# Mutating a nanobody against a Campylobacter BspA family protein

A binding site made of loops poses a mixed chemical problem: greasy side chains lie beside charged ones, and any polar group that a binder buries needs a partner to replace the water it loses. The target here, a BspA family leucine-rich repeat surface protein from Campylobacter sp. (possibly one domain of it), presented such a site to a nanobody. All structures and effects on binding were computed, and none was checked by experiment.

Target sequence: MDTSAITDMSNLFLRAKRTNFSGIESWDTSNVITMEGMFARCTRFNIPIRCWNVNSIENMESMFNGAKIFNQSLDKWRPVNLKN

Starting nanobody: QVQLQESGGGLVQAGGSLRLSCAASGSSFPLNLVGWYRQAPGKQRELVAVIFDENTLYADSVKGRFTISRDNAKNTVYLQMDSLRPEDTAVYYCNADLDDPSGPEYWGQGTQVTVSS

Computed backbone of the complex, before any changes:
């Protein structure tokens, strides 16, 4: 899926019941401004998203709140525009 | 074989409405991550709407005018297009994977939407 023009990914996987997240690790996130709540209460989410470009993101509030099994490194993330 | 089939395109006057459908056939697995794309002549294909489970996402250019929805019993996804403008004229494609972790993504063949001024 070509996400390169997307700016708002807020709540896209909020409380998601489906478990197939295959392919989202390769999404172009470079223009995304908000991921607020994107994986909130997404209890089966554990995809390696370490390489996502988060430089444009201003809001990550509650992004992983209740994502109970999420255990991926975010050490490459440089959210230099983060406000919330 | 799995196939995605779009339908519902046509000619409509500006300000009008159309509803597109994307139906999956050839598998018992339900639609998973579904996107609608559009491509106008001479332009790059662009993503306009996404649905995953019951959650949705829209491109800025269509937010508030287009609504993506799904009917799980029919294994079908819809794009309701309201307040159509001539700049919405394009071939519309659905792209999806199924709820099969090893499965690929699929593309439909597209349906033409033409909005006259």
């Amino acid at each position: 899926m070509d996400t390169s023009a997307i700016t708002d990914m807020s709540n896209l996987f909020l409380r998601a019941k489906r478990t197939n997240f295959s392919g989202i690790e390769s999404w172009d996130t470079s223009n995304v401004i908000t991921m607020e709540g994107m994986f909130a209460r997404c209890t089966r989410f554990n995809i390696p998203i370490r390489c996502w470009n988060v430089n444009s993101i201003e809001n990550m509030e509650s992004m992983f709140n209740g994502a109970k099994i999420f255990n991926q490194s975010l050490d490459k993330w440089r959210p230099v525009n983060l406000k919330n | 074989q799995v196939q995605l089939q779009e339908s519902g395109g046509g000619l409509v006057q500006a300000g009008g409405s159309l509803r597109l459908s994307c139906a999956a056939s050839g598998s018992s697995f339900p639609l998973n991550l579904v996107g609608w794309y559009r491509q106008a002549p001479g332009k790059q294909r662009e993503l306009v709407a996404v649905i995953f489970d019951e959650n949705t996402l829209y491109a800025d250019s269509v937010k508030g005018r287009f609504t993506i929805s799904r009917d799980n019993a029919k294994n079908t996804v819809y794009l309701q297009m309201d307040s159509l403008r001539p700049e919405d004229t394009a071939v519309y494609y659905c792209n999806a994977d199924l709820d099969d972790p090893s499965g690929p993504e699929y593309w439909g063949q597209g349906t033409q939407v033409t909005v006259s001024s």

Residues are numbered sequentially along each chain, without an antibody numbering scheme. The nanobody approached with its three binding loops, CDR1 to CDR3, and part of its framework. Every mutation was made in the nanobody and compared with the baseline, the best design up to that point.

Trial 1. Phe52Met, in CDR2, was expected to hurt binding badly. The phenylalanine ring had rested against target Phe13, Ala16, Arg18 and Phe21, whereas methionine reached only Phe13 and Arg18. Despite some new packing elsewhere, the salt bridge from binder Asp99 to target Arg18 also broke. A flexible chain probably filled this space less well than a flat ring.

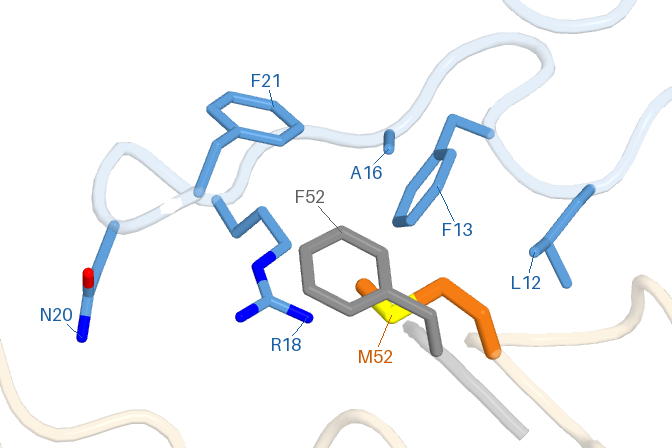
Phe52Met is shown near target Phe13, Ala16, Arg18 and Phe21, with the old side chain gray, the new one orange and target residues blue. Dashes in these pictures mark polar contacts in a single prediction; a bond that most other predictions lack is treated as absent in the text.

Trial 2. Asn32Ile, in CDR1, was expected to hurt severely. Asparagine had hydrogen-bonded to the backbone of target Asn20, which isoleucine's side chain cannot do. The mutant could not be placed reliably on the target, so blaming that bond remained an inference.

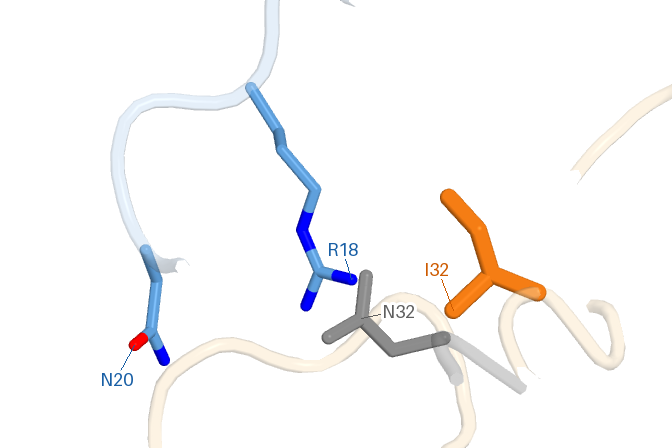
Asn32Ile is shown with target Arg18 and Asn20.

Trial 3. Leu33Gln, next along CDR1, was also expected to hurt greatly. Leucine had lain against target Met1 and Trp27, nonpolar surfaces that plausibly made poor company for an amide. Again, no dependable model of the complex emerged.

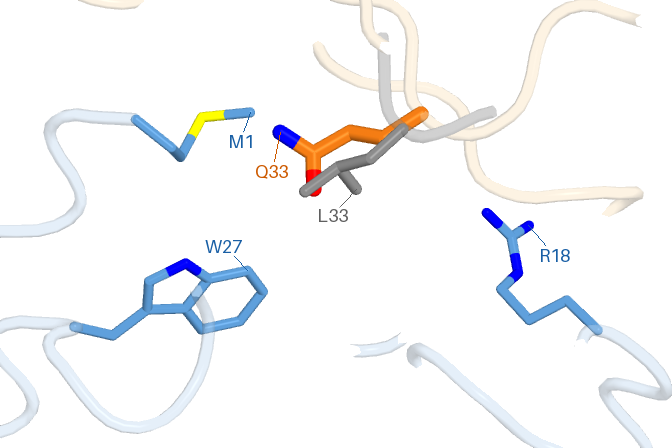
Leu33Gln is shown with target Met1, Arg18 and Trp27.

Trial 4. Asp53Glu, in CDR2, was expected to help, and it entered the baseline. Aspartate had touched target Lys17 and Arg18 and hydrogen-bonded to the Lys17 backbone. Glutamate bonded to the backbones of both and packed against target Ala16 and Arg18, while binder Pro30 and Asp99 also settled against Arg18. With the charge unchanged, the extra reach was the likely benefit.

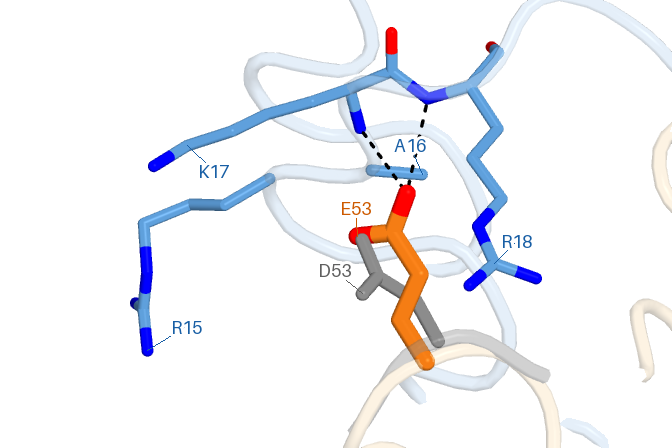
Asp53Glu is shown with target Ala16, Lys17 and Arg18.

Trial 5. Leu57Ala, in CDR2, was expected to help and was carried forward. Leucine had contacted target Ile6, Met9 and Leu12, while alanine kept only Leu12. Elsewhere, binder Val50 reached target Leu12 and binder Asn32 gained a hydrogen bond to target Arg18, though binder Pro30 lost touch with that arginine. Removing leucine may have let the neighboring residues seat better.

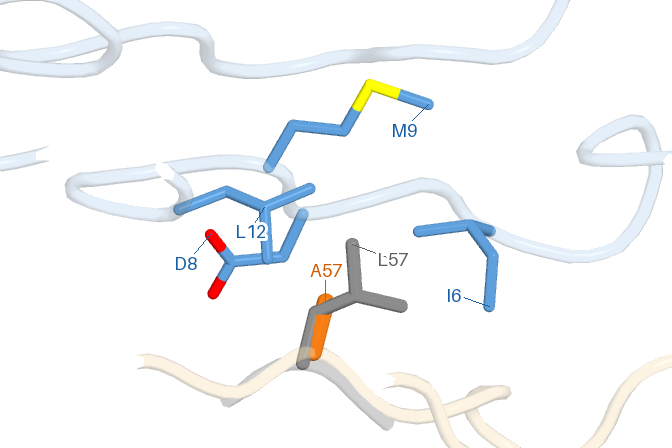
Leu57Ala is shown with target Ile6, Met9 and Leu12.

Trial 6. Phe52Tyr was expected to help, and it joined Asp53Glu/Leu57Ala in the baseline. Tyrosine preserved the ring's packing against target Phe13, Ala16, Arg18 and Phe21 and added a hydrogen bond to the target Asn20 backbone. Binder Asn32, Leu33 and Asp97 also engaged target Ser22. The hydroxyl apparently found a polar partner at no cost to the ring's fit.

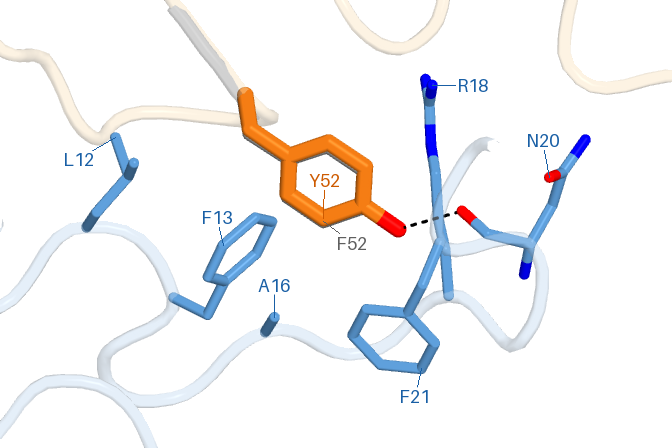
Phe52Tyr is shown with target Phe13, Ala16, Arg18, Asn20 and Phe21.

Trial 7. Glu53Asp, a return to the original residue, was expected to hurt substantially. The shorter side chain held only the hydrogen bond to the target Lys17 backbone, giving up the bond to Arg18 and the packing along that loop. Binder Asn32 also lost its bonds to target Arg18 and Ser22, suggesting that glutamate's length supported contacts beyond its own.

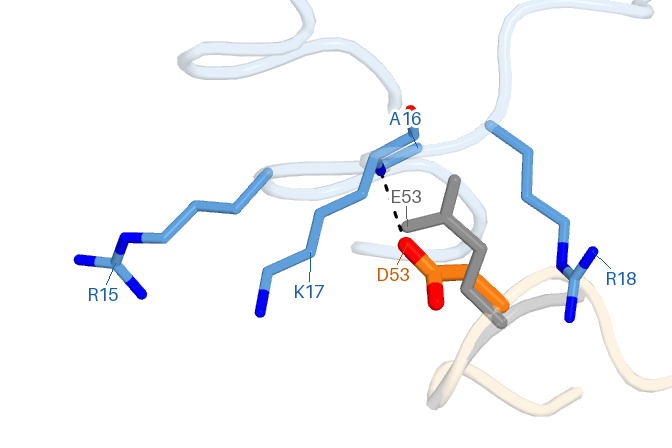
Glu53Asp is shown with target Ala16, Lys17 and Arg18.

Trial 8. Leu31Ile, in CDR1, was expected to make little difference, and leucine stayed. Both residues hydrogen-bonded to target Arg18 through their own backbone, which probably explained why the side-chain swap mattered so little.

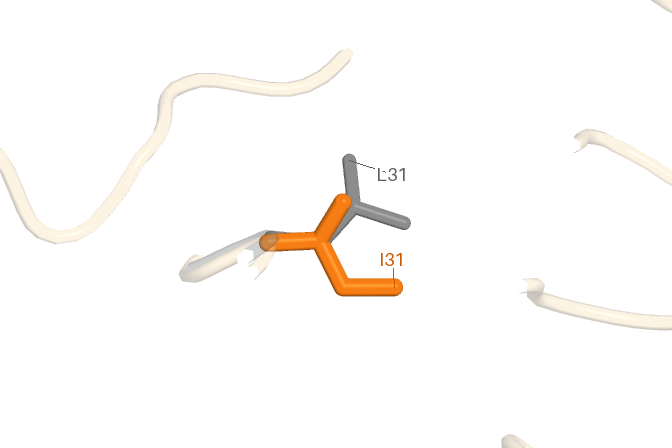
Leu31Ile is shown with no target residue near enough to be drawn.

Trial 9. Glu53Tyr was expected to hurt markedly. Tyrosine still packed against target Ala16 and Arg18 and hydrogen-bonded to Arg18, but it let go of Lys17. Binder Leu31 and Asn32 lost their bonds to target Arg18 and Asn20, respectively, and binder Tyr52 left target Phe21. The bulky, neutral ring seemed to satisfy the arginine at its neighbors' expense.

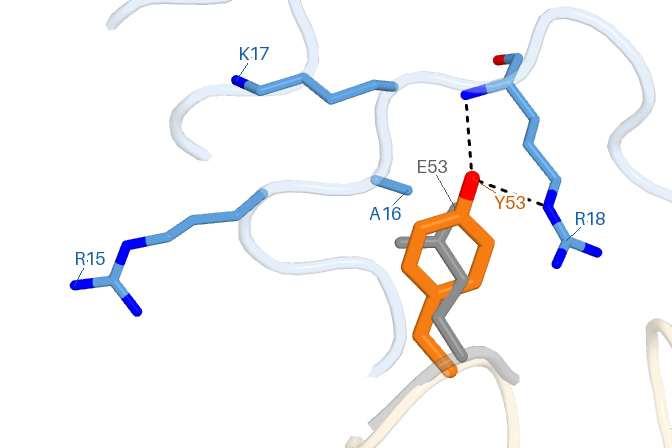
Glu53Tyr is shown with target Ala16, Lys17 and Arg18.

Trial 10. Asn55Arg, in CDR2, was expected to hurt a great deal. Asparagine had packed against target Leu12 and hydrogen-bonded to the backbones of Leu12 and Leu14. A long, charged side chain may not have fitted there, but the mutant's placement was too uncertain to tell.

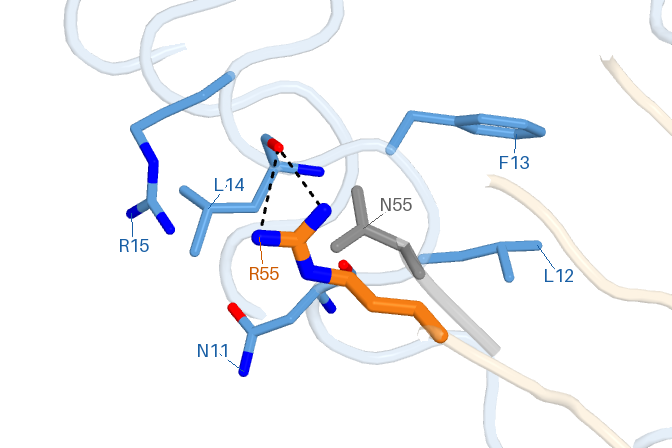
Asn55Arg is shown with target Leu12, Leu14 and Arg15.

Trial 11. Ala59Ser, in CDR2, was expected to leave binding about the same and was not kept. Alanine had only grazed target Ala5 and Ile6, and serine rested against Ala5 without gaining a hydrogen bond. This position appeared peripheral.

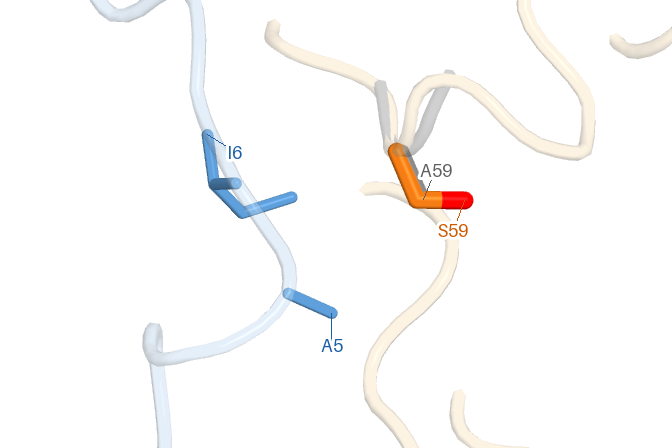
Ala59Ser is shown with target Ala5 and Ile6.

Trial 12. Asn55Tyr was expected to hurt heavily. The ring spread across target Asn11, Leu12 and Leu14, but asparagine's hydrogen bonds to the target backbone disappeared. Broader packing was apparently a poor trade for well-aimed polar contacts.

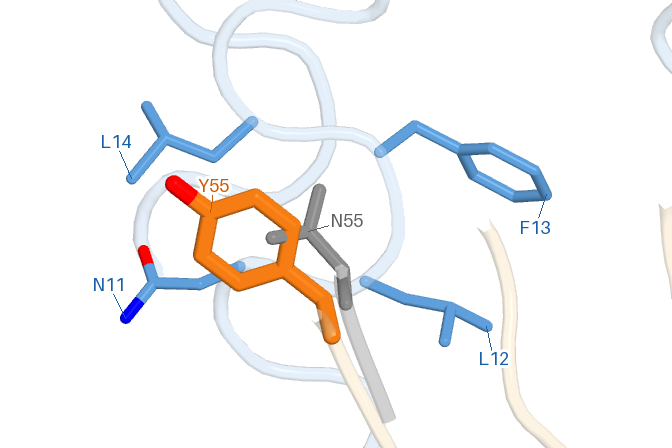
Asn55Tyr is shown with target Asn11, Leu12 and Leu14.

Trial 13. Asn32His was expected to hurt considerably. Histidine retained the hydrogen bonds to target Ser22 and the Asn20 backbone but dropped the one to Arg18. The backbones of binder Leu31 and Leu98 also lost their bonds to target Arg18 and Asn20, respectively. Polarity alone seemed insufficient, perhaps because the larger ring disturbed the surrounding network.

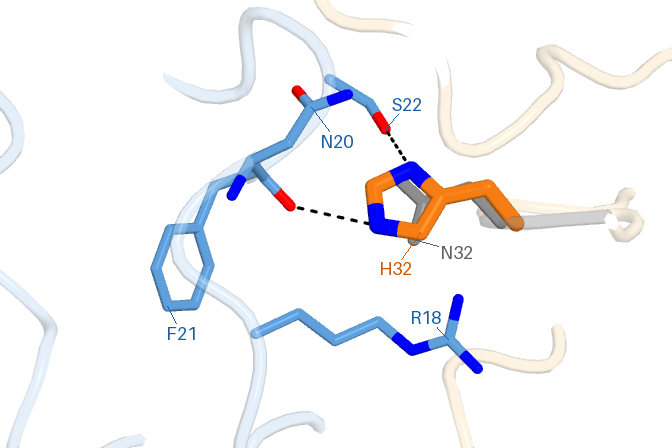
Asn32His is shown with target Arg18, Asn20 and Ser22.

Trial 14. Gly35Ser, in CDR1, was expected to hurt sharply. Glycine had just brushed target Met1, and serine made no lasting target contact. Binder Leu47 and Val50 both came away from Met1, although binder Ala57 picked up target Ile6. Even a small side chain may have intruded on the space that accommodated the methionine.

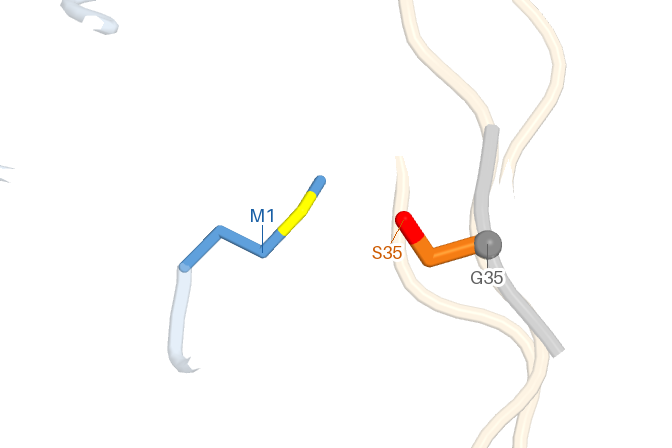
Gly35Ser is shown with target Met1.

Trial 15. Ala57Ile was expected neither to help nor to hurt appreciably, so alanine remained. Isoleucine added target Met9 to the existing Leu12 contact, while binder Val50 lost target Leu12 and binder Tyr52 lost target Phe21. These changes may have cancelled out. Leucine's earlier disadvantage therefore looked like more than a matter of size.

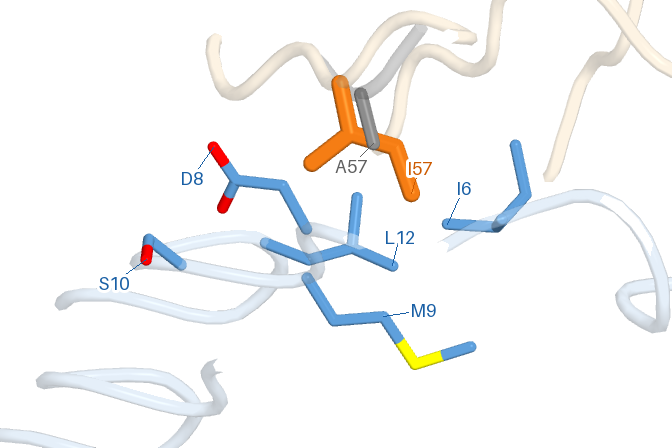
Ala57Ile is shown with target Ile6, Met9 and Leu12.

Trial 16. Tyr52Ser was expected to hurt greatly. Serine touched target Phe13 and bonded to the Leu12 backbone, but abandoned Ala16, Arg18, Asn20 and Phe21. CDR1 lost contacts with target Arg18 and Ser22, and a new salt bridge from binder Glu54 to target Arg15 did not compensate. As with methionine, the missing ring was the likely cause.

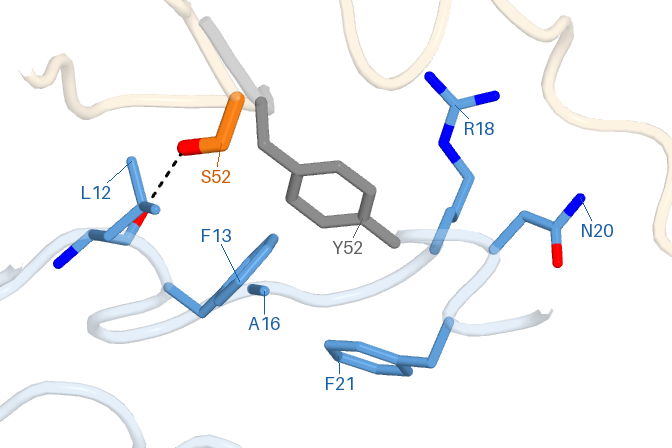
Tyr52Ser is shown with target Leu12, Phe13, Ala16, Arg18, Asn20 and Phe21.

Trial 17. Asn55Trp was expected to hurt badly. Tryptophan stayed against target Leu12 but bonded to the backbone of Ser10 instead of Leu12 and Leu14. The nanobody shifted on the target, gaining some packing while CDR1 lost hydrogen bonds to target Arg18 and Asn20. The indole was probably too large for the original arrangement.

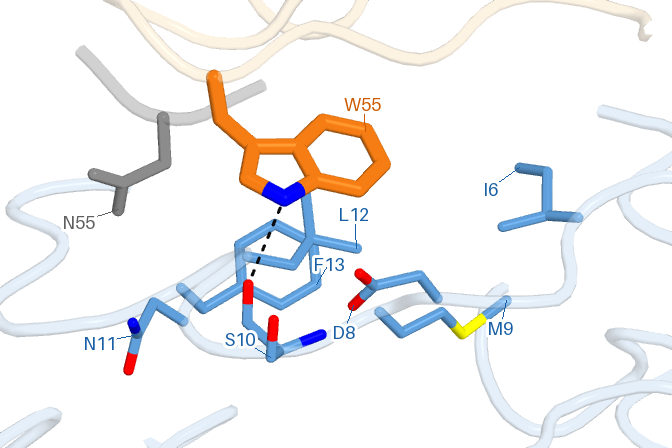
Asn55Trp is shown with target Ser10, Asn11 and Leu12.

Trial 18. Val34Pro, in CDR1, was expected to hurt severely. Valine had scarcely reached target Met1, and proline had no stable target contact. Binder Glu53 and Asp97 lost packing against target Arg18 and Ser22, respectively, while other contacts formed. These changes did not readily explain so large an effect, though proline may have distorted the nanobody's backbone.

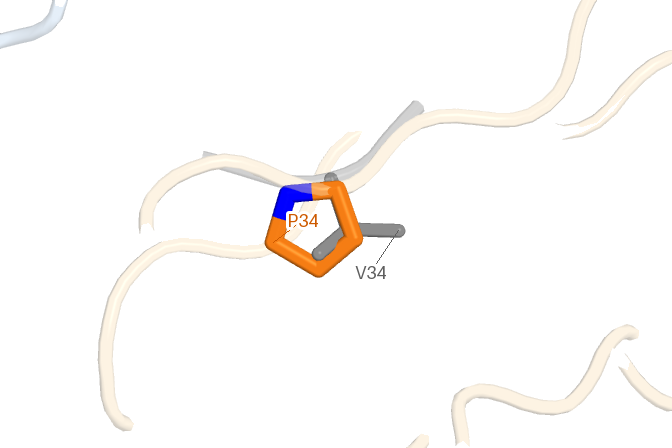
Val34Pro is shown with no target residue near enough to be drawn.

The best design was the baseline reached in trial 6, Phe52Tyr/Asp53Glu/Leu57Ala. Its interface was modeled with confidence, and it was expected to bind far better than the starting nanobody.

Final nanobody: QVQLQESGGGLVQAGGSLRLSCAASGSSFPLNLVGWYRQAPGKQRELVAVIYEENTAYADSVKGRFTISRDNAKNTVYLQMDSLRPEDTAVYYCNADLDDPSGPEYWGQGTQVTVSS

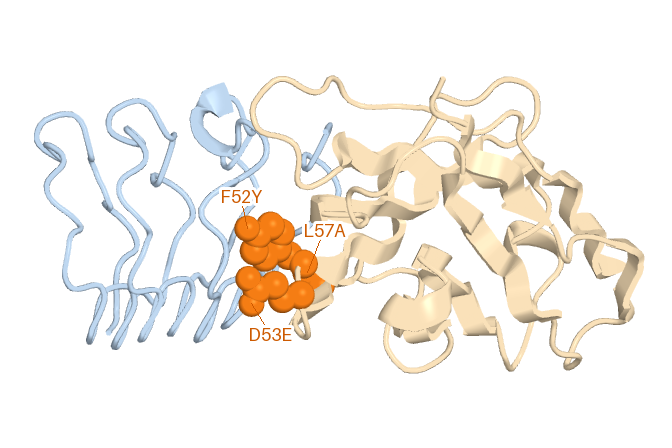
The whole final complex is shown with the target pale blue, the binder pale orange and the side chains that differ from the start as orange spheres.

For this target, the predictions favored an aromatic ring at binder position 52, preferably tyrosine, which packed among target Phe13, Ala16, Arg18 and Phe21 while bonding to the Asn20 backbone. At 53 they favored glutamate, long enough to engage the backbone of target Lys17 and Arg18. Compact amides suited 32 and 55, where hydrogen bonds to the target's loops appeared to matter more than added surface. Around target Met1, the models preferred nonpolar leucine at 33 and glycine at 35. Alanine served well at 57, with isoleucine comparable, and positions 31 and 59 tolerated conservative changes. Contacts from binder Tyr37, Leu47, Val50, Asp60, Lys63 and CDR3 also supported the modeled interface, though no trial mutated them. The predictions argued against removing the ring at 52, shortening or aromatizing 53, enlarging 32, 35 or 55, and introducing a polar amide at 33 or proline at 34.